Tuning a minibinder against a DUF6310 protein

The target is a DUF6310 domain-containing protein from Cystobacterineae, possibly just one domain of it: MVDPDARTQPEPSGARLGPPAPPLVSGRRRPECEPIPKPHRGGDALHNWCADTFPPNAYPGKDVLVDGKLFDALQVGAPVLWEIKTDRFEAYSVFLQAQVVGDQVEELRREKRVAETCGYGFVVGVSSAAHKIALEQQERLLNIVVTECKR

The starting design is a 91-residue minibinder: MTEEELEREELKEDIRQRLLFKGPLKGISYSPEFKEFMNSPETKKLIENPTEENVRKLFNKLKEIARKLLKDDPELLKDAIQYIEIKEKNR

Backbone model:
Amino acid sequence: MVDPDARTQPEPSGARLGPPAPPLVSGRRRPECEPIPKPHRGGDALHNWCADTFPPNAYPGKDVLVDGKLFDALQVGAPVLWEIKTDRFEAYSVFLQAQVVGDQVEELRREKRVAETCGYGFVVGVSSAAHKIALEQQERLLNIVVTECKR
Amino acid sequence: MTEEELEREELKEDIRQRLLFKGPLKGISYSPEFKEFMNSPETKKLIENPTEENVRKLFNKLKEIARKLLKDDPELLKDAIQYIEIKEKNR
Repeated sequence: MVDPDARTQPEPSGARLGPPAPPLVSGRRRPECEPIPKPHRGGDALHNWCADTFPPNAYPGKDVLVDGKLFDALQVGAPVLWEIKTDRFEAYSVFLQAQVVGDQVEELRREKRVAETCGYGFVVGVSSAAHKIALEQQERLLNIVVTECKR
Repeated sequence: MTEEELEREELKEDIRQRLLFKGPLKGISYSPEFKEFMNSPETKKLIENPTEENVRKLFNKLKEIARKLLKDDPELLKDAIQYIEIKEKNR
């Protein structure tokens, strides 16, 4: 158990920074929707820096497990889960762009469903406008922003 | 099933899915070489204990399959190798 009071305990009179409470679904918390911080996994230093700084992440240094899916960040101050892509998309061949977008859209649809079923928003951060456009062409319901996180 | 056991089963399934070729390269997944790879006891053992090293071994074997199947198409092989590397990192 992480002690949530280690950083914020002495000052009860002001607003405290911390992860947002899990959303309520039909007026109640669902245990499977509880966000569980896990150390970042599978990303390199640039990816992880972007995931921690751009949203920004309520659990710096950690992915967030919600209902069996890992997300790159839970946004500070809002119930929004993030997936961060730091691909140099324009450097891929046209053939590889198609392969990557197809895979990413499949995974992003699943992540979006999990997030929204638990009452979270879901945002995808990408490193270029070309990557955003390619994803939107395949799944226009994704909420995609261009980050400043370039390789 | 405990939460840890469930998380581990999700990881194994994620790895199985990441090993599959889709879209224009899906023919690799229908090849006898890929089917033999996925059915081999060694592959099943690596997936059962998916450490970073074992995942790397899985994706290295996938690159060997791509090199064999695509040896006569160096541009497609280059794309396939880069694609496999992307899938290994899950990024």

The site spans a target helix running through Phe95, Gln99 and Asp103, plus strands and loops around Lys38 and Arg41. The binder faces it with its first and sixth helices, a loop leading into its second helix, and its tail. All structures and changes in binding here come from prediction, not measurement.

Step 1. What does P24K/S40D do in two binder loops?

Result: the variant is more likely to bind, by the model, and becomes the running best. Lys24 keeps proline's contact with the target's Phe95 and forms a backbone hydrogen bond to Gln99, while binder Leu25 loses its own. Asp40 makes no lasting contact. Position 24 seems the likelier cause, but is not isolated.

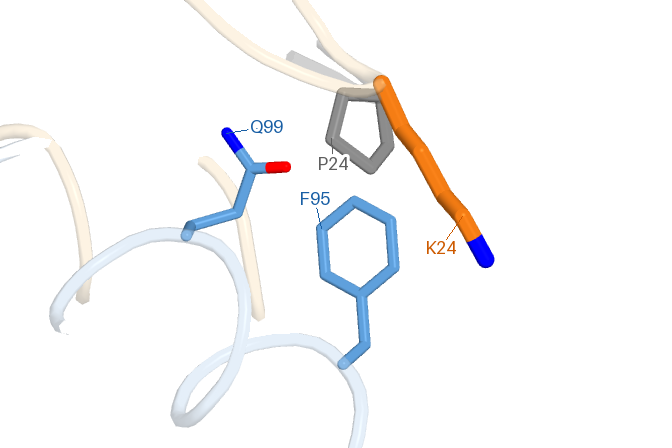
P24K beside Phe95 and Gln99, with the old side chain gray, the new one orange and target residues blue. Here and below, any dashes link polar atoms that lie close in one sampled model; some don't hold up in repeat predictions, and the text doesn't count them.

Step 2. How does L6F/L11F fare in the first helix?

Result: the prediction is about level, so the running best stays. Phe6 rests against the target's Gly68, which leucine only grazed, and Phe11 takes over leucine's contact with Arg41. The extra bulk brings no evident benefit.

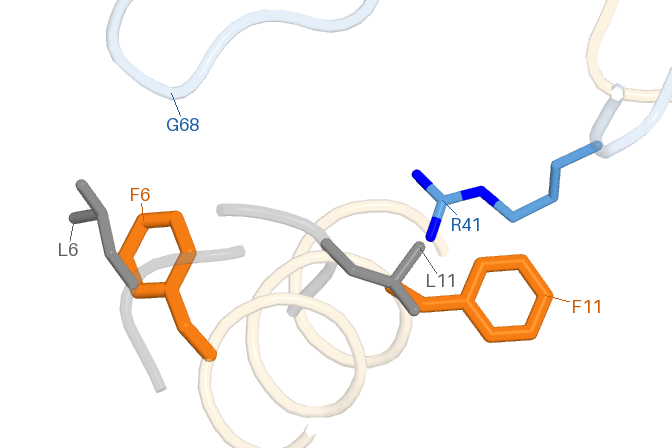
L6F/L11F with the target's Arg41 and Gly68.

Step 3. What about D79E/R91V, in the sixth helix and tail?

Result: it comes out ahead in the prediction, and both mutations carry forward. The longer Glu79 preserves aspartate's hydrogen bond to the target's Ser93 and contact with Phe95. Position 91 hardly meets the target before or after. Binder Arg18 and Lys87 gain salt bridges to Glu107 and Asp103, which may explain the gain, though neither mutation can be credited alone.

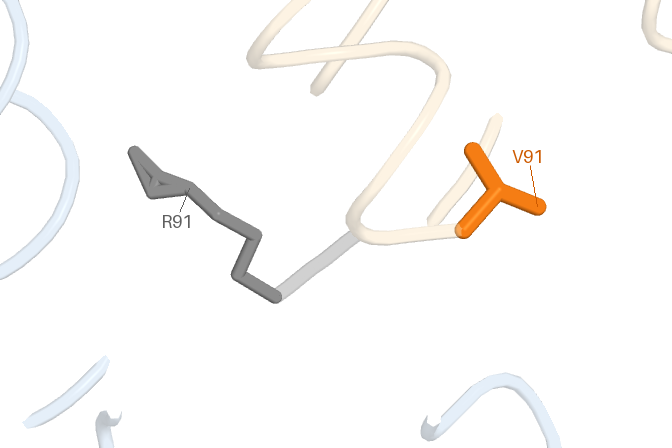
R91V, with the old binder laid onto the new pose.

Step 4. What happens with Y83Q in the sixth helix?

Result: it is far less likely to bind, by the model, and is dropped. Tyr83 lies against the target's Gln99 and hydrogen-bonds to Asp103. Glutamine can also donate hydrogen bonds but lacks the ring's reach and surface, and the binder can no longer be placed reliably.

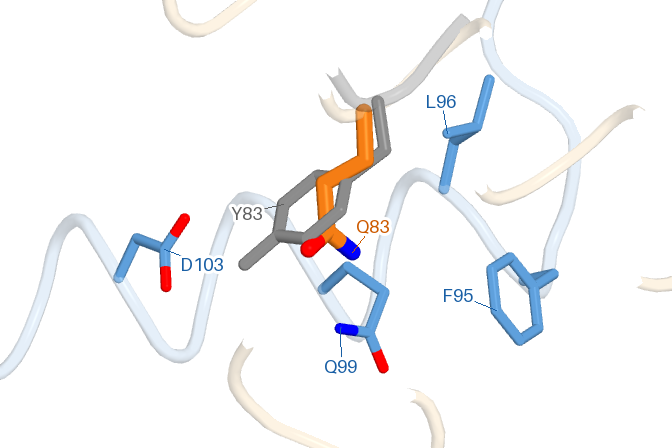
Y83Q laid onto the earlier pose, with the target's Phe95, Leu96, Gln99 and Asp103.

Step 5. And K22F, in the loop before the second helix?

Result: this falls far behind in the prediction and is discarded. Lys22 forms a salt bridge with the target's Glu106 and a backbone hydrogen bond to Gln99. Phenylalanine holds neither and the binder shifts, suggesting that the charge helps position this loop.

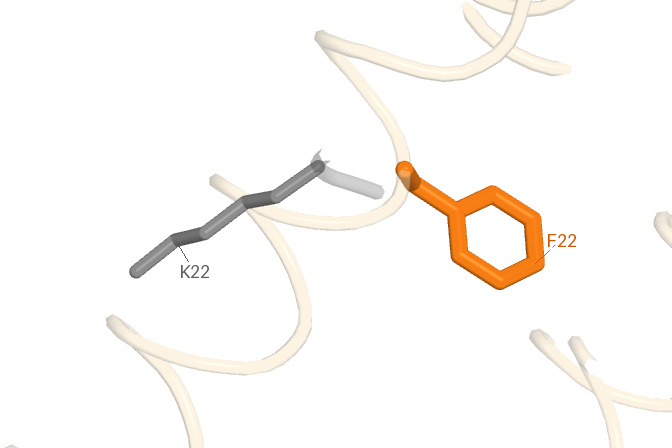
K22F, with the old binder laid onto the new pose.

Step 6. What does L11Y/Y83W do across the first and sixth helices?

Result: the pair is less likely to bind, by the model, and is not kept. Tyr11 meets the target's Arg41 as leucine did. Trp83 adds contact with Leu96 and Val100 but loses the hydrogen bond to Asp103. That loss may matter, although the mutations are not separated.

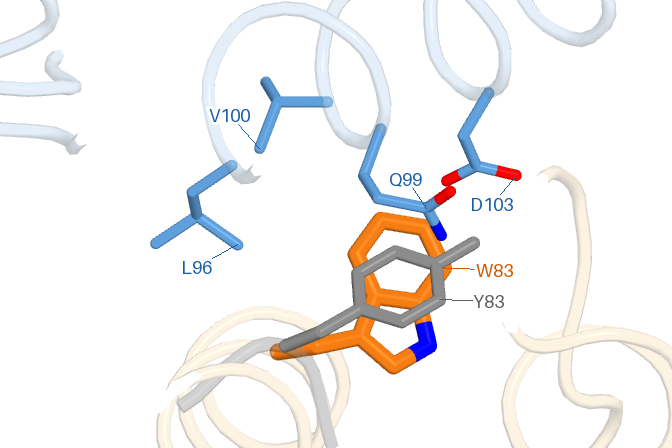
Y83W with the target's Leu96, Gln99, Val100 and Asp103.

Step 7. How does Y83N compare?

Result: it lands far behind in the prediction and is rejected. With short asparagine replacing the tyrosine against the target's Gln99 and Asp103, no dependable placement emerges. As with glutamine, polarity alone seems insufficient.

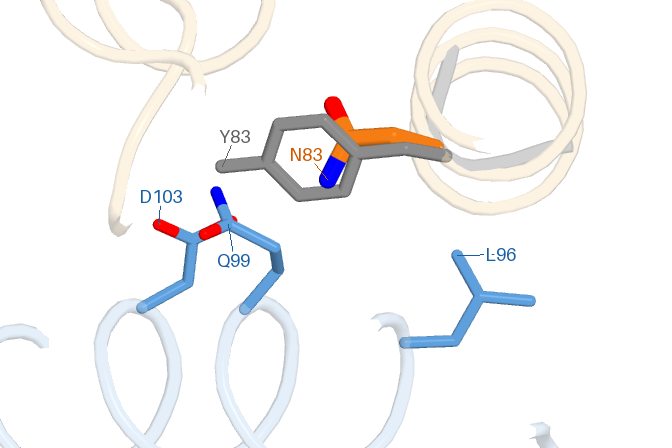
Y83N laid onto the earlier pose, with the target's Leu96, Gln99 and Asp103.

Step 8. What comes of E3K/Q17L in the first helix?

Result: by the model, binding is far less likely, and the running best stands. Glu3 touches the target's Ile36 and pairs with Lys38, whereas Gln17 only brushes Arg110. The variant's placement is uncertain. Putting lysine beside Lys38 plausibly causes repulsion, though Q17L could contribute.

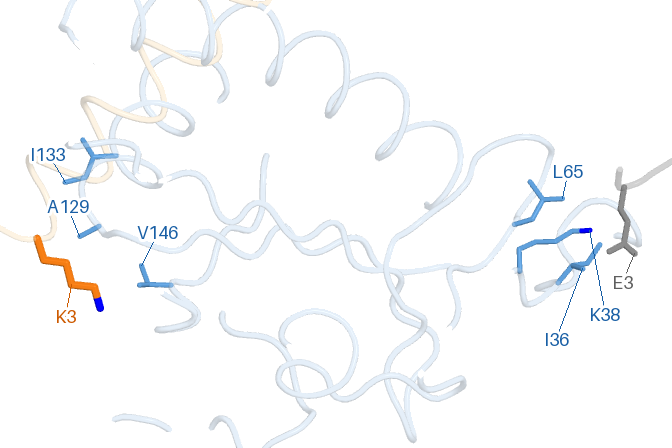
E3K laid onto the earlier pose, with target residues including Ile36, Lys38 and Leu65.

Step 9. What about K87N in the sixth helix?

Result: it trails far behind in the prediction and is set aside. Shorter and neutral, asparagine loses lysine's salt bridge to the target's Asp103. The bonds from binder Lys22 and Lys24 to Gln99 also vanish, so that bridge may steady the wider patch.

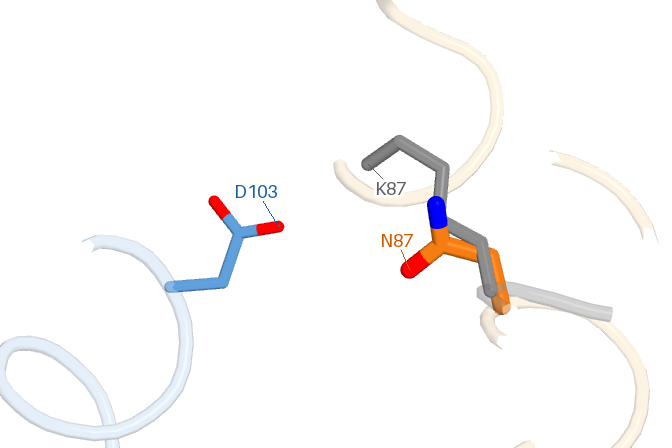
K87N with the target's Asp103.

Step 10. How does E10W fare in the first helix?

Result: the prediction is essentially unchanged, as is the running best. Glu10's salt bridge to the target's Arg41 gives way to a hydrogen bond with Asp67's backbone and a broad contact over Gly68, Lys69 and Val114. Binder Lys22 and Lys24 lose their bonds to Gln99, so gains and losses may cancel.

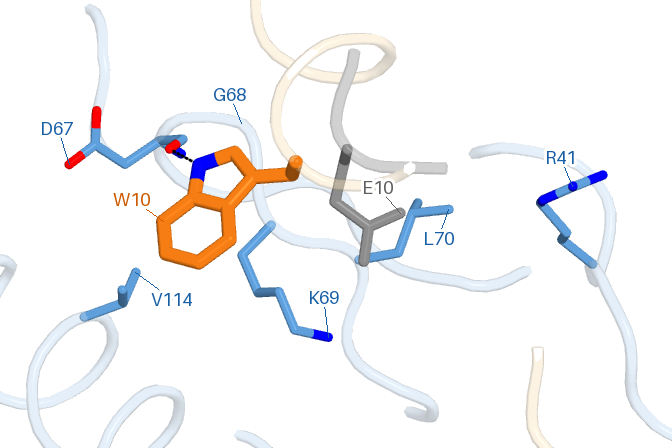
E10W with target residues including Arg41, Asp67, Gly68, Lys69 and Val114.

Step 11. What does K24D do in the loop?

Result: it is far less likely to bind, by the model, and is dropped. Lys24 engages the target's Phe95 and Gln99, but the aspartate variant has no trustworthy placement. A negative charge may sit poorly near the target's acidic Asp103 and Glu106.

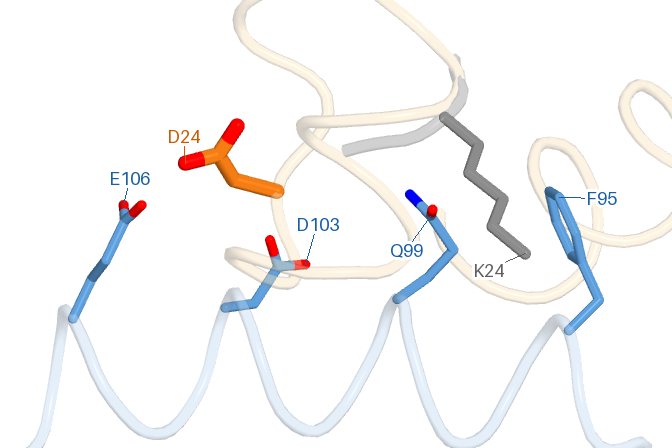
K24D laid onto the earlier pose, with the target's Phe95, Gln99, Asp103 and Glu106.

Step 12. What happens when V91R restores the tail's original residue?

Result: it comes out ahead in the prediction and becomes the running best. Valine only skimmed the target's Gly42; arginine now forms a salt bridge with Asp44, despite lying against the like-charged Arg151. Binder Glu10 and Leu11 also gain contact with Leu70, while Arg18 loses its bridge. Arg91 lacked this partner before step 3, so its value probably depends on the pose.

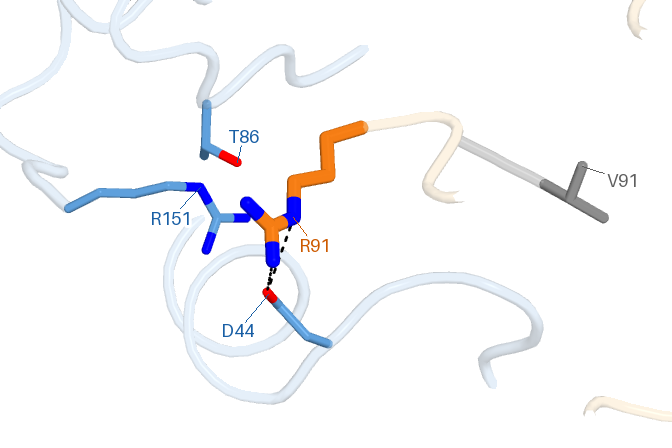
V91R with the target's Asp44, Thr86 and Arg151, the old binder laid onto the new pose.

Step 13. And L11F/R91I, in the first helix and tail?

Result: the pair falls far behind in the prediction and is discarded. Ile91 cannot pair with the target's Asp44. Phe11 retains Arg41 but loses Leu70, as does binder Glu10. L11F appeared in a level pair earlier, but on a different background, so either mutation could contribute.

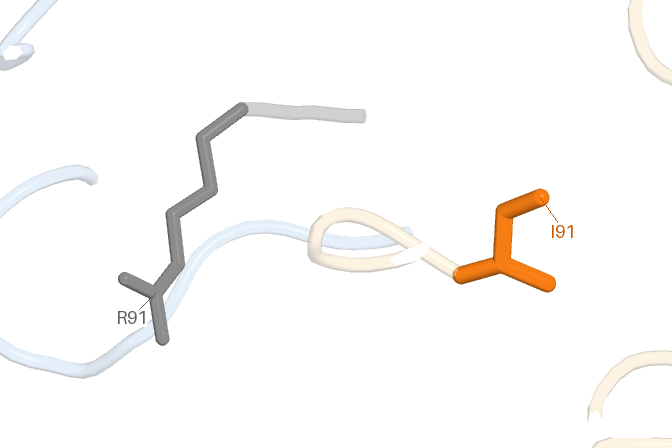
R91I, with the old binder laid onto the new pose.

Step 14. How does K22Y/L76M fare in the loop and sixth helix?

Result: it is less likely to bind, by the model, and is not kept. Met76 touches the target's Phe95 just as leucine did. Tyr22 retains the backbone bond to Gln99 but loses the bridge to Glu106, the likelier cause given K22F.

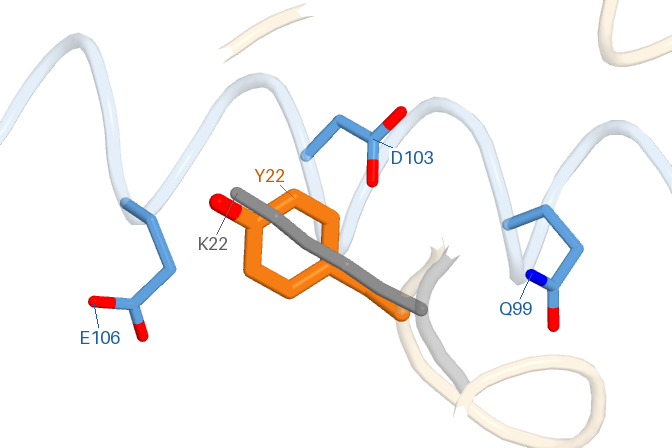
K22Y with the target's Gln99, Asp103 and Glu106.

Step 15. What does E3A/R91F do at the binder's two ends?

Result: it comes out behind in the prediction, and the running best stays. Ala3 loses the target's Ile36 and Lys38, while Phe91 abandons Asp44 and only grazes Arg41. Each end gives up a salt bridge, and their shares are unresolved.

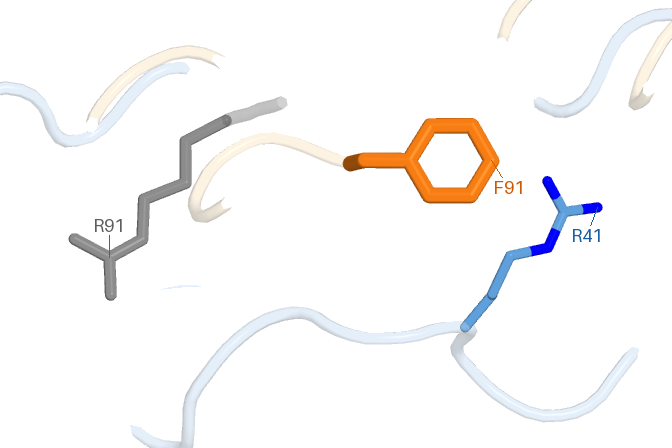
R91F with the target's Arg41, the old binder laid onto the new pose.

Step 16. What about E7D/E10V in the first helix?

Result: binding is far less likely, by the model, so both are dropped. Asp7 preserves glutamate's salt bridge to the target's Lys38. Val10 touches Leu65 and Leu70 but forfeits Glu10's bridge to Lys69 and hydrogen bond to Leu70's backbone, making it the stronger suspect.

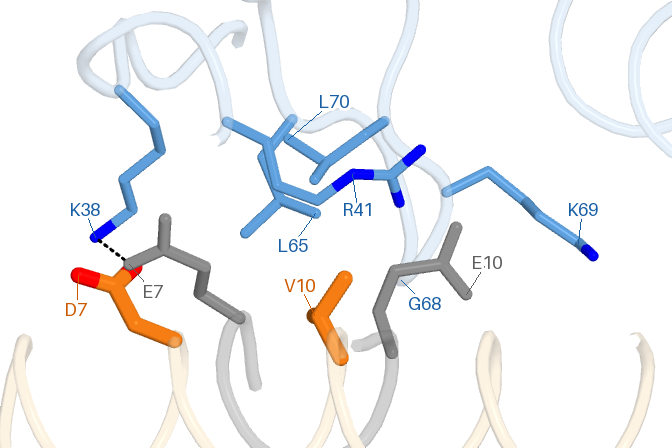
E7D/E10V with target residues including Lys38, Leu65, Lys69 and Leu70.

Step 17. How does E10L do alone?

Result: it ends up far behind in the prediction and is rejected. Leucine rests on the target's Gly68, losing glutamate's bonds to Lys69 and Leu70. Tryptophan, tolerated on an earlier background, could still hydrogen-bond to the target's backbone, which the side chains of leucine and valine cannot.

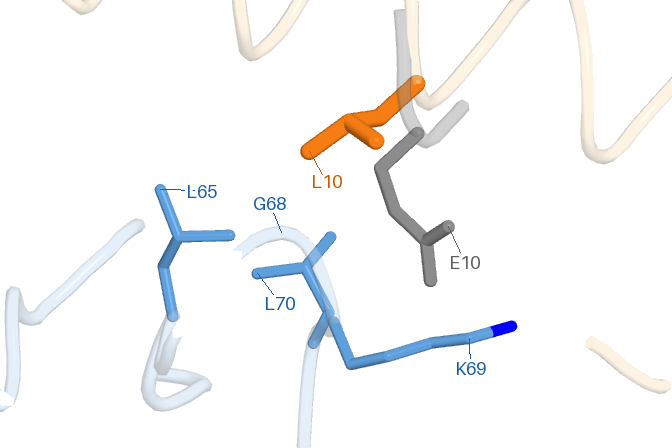
E10L with the target's Leu65, Gly68, Lys69 and Leu70.

Step 18. What comes of K24S/Y30D, in the loop and second helix?

Result: the model finds it about as likely to bind, and the running best stays. Ser24 gives up lysine's contact with the target's Phe95 but hydrogen-bonds to Gln99. Position 30 has no lasting contact either way. A positive charge at 24 therefore looks optional.

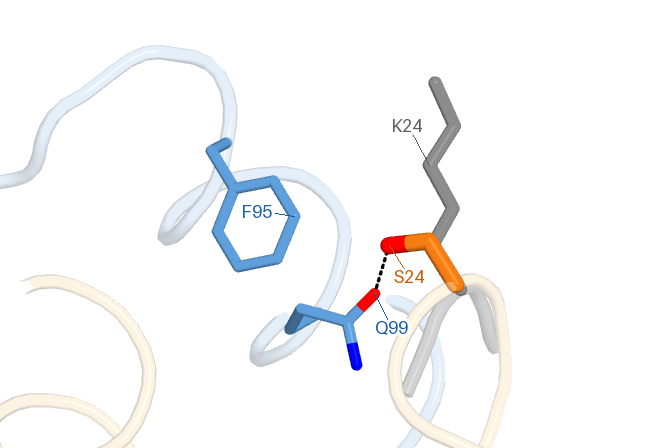
K24S with the target's Phe95 and Gln99.

The best design overall comes from step 12 and carries P24K/S40D/D79E, with Arg91 restored. It is far more likely to bind than the start, by the model, and its predicted interface is confident: MTEEELEREELKEDIRQRLLFKGKLKGISYSPEFKEFMNDPETKKLIENPTEENVRKLFNKLKEIARKLLKDDPELLKEAIQYIEIKEKNR

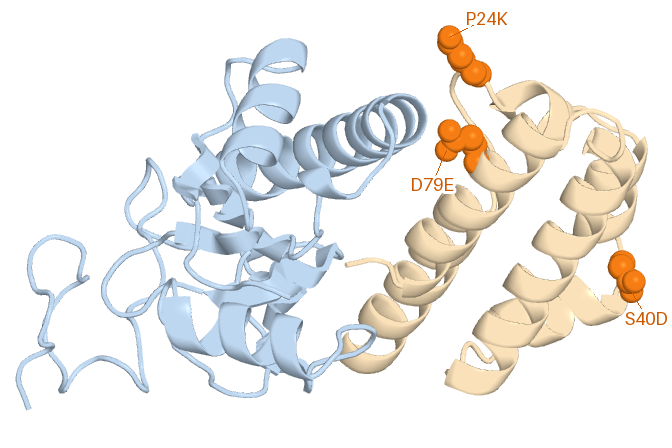
The final complex, with the target pale blue, the binder pale orange and side chains that differ from the start as orange spheres.

Along the target's helix, the predictions favor binder Tyr83, offering both a ring and a hydrogen bond to Asp103, with Lys87 and Lys22 pairing with Asp103 and Glu106. Binder Leu25, Leu76 and Glu79 surround the target's Phe95, and Ile86 covers Tyr92, Leu96 and Val100. Position 24 suits lysine or serine bonding to Gln99.

Elsewhere they favor acidic residues at binder positions 3, 4 and 7 facing the target's Lys38, Glu10 reaching Lys69 and Leu70's backbone, and Arg91 reaching Asp44. They argue against smaller amides at 83, aspartate at 24, aromatics at 22, asparagine at 87, aliphatic side chains at 10 and probably lysine at 3.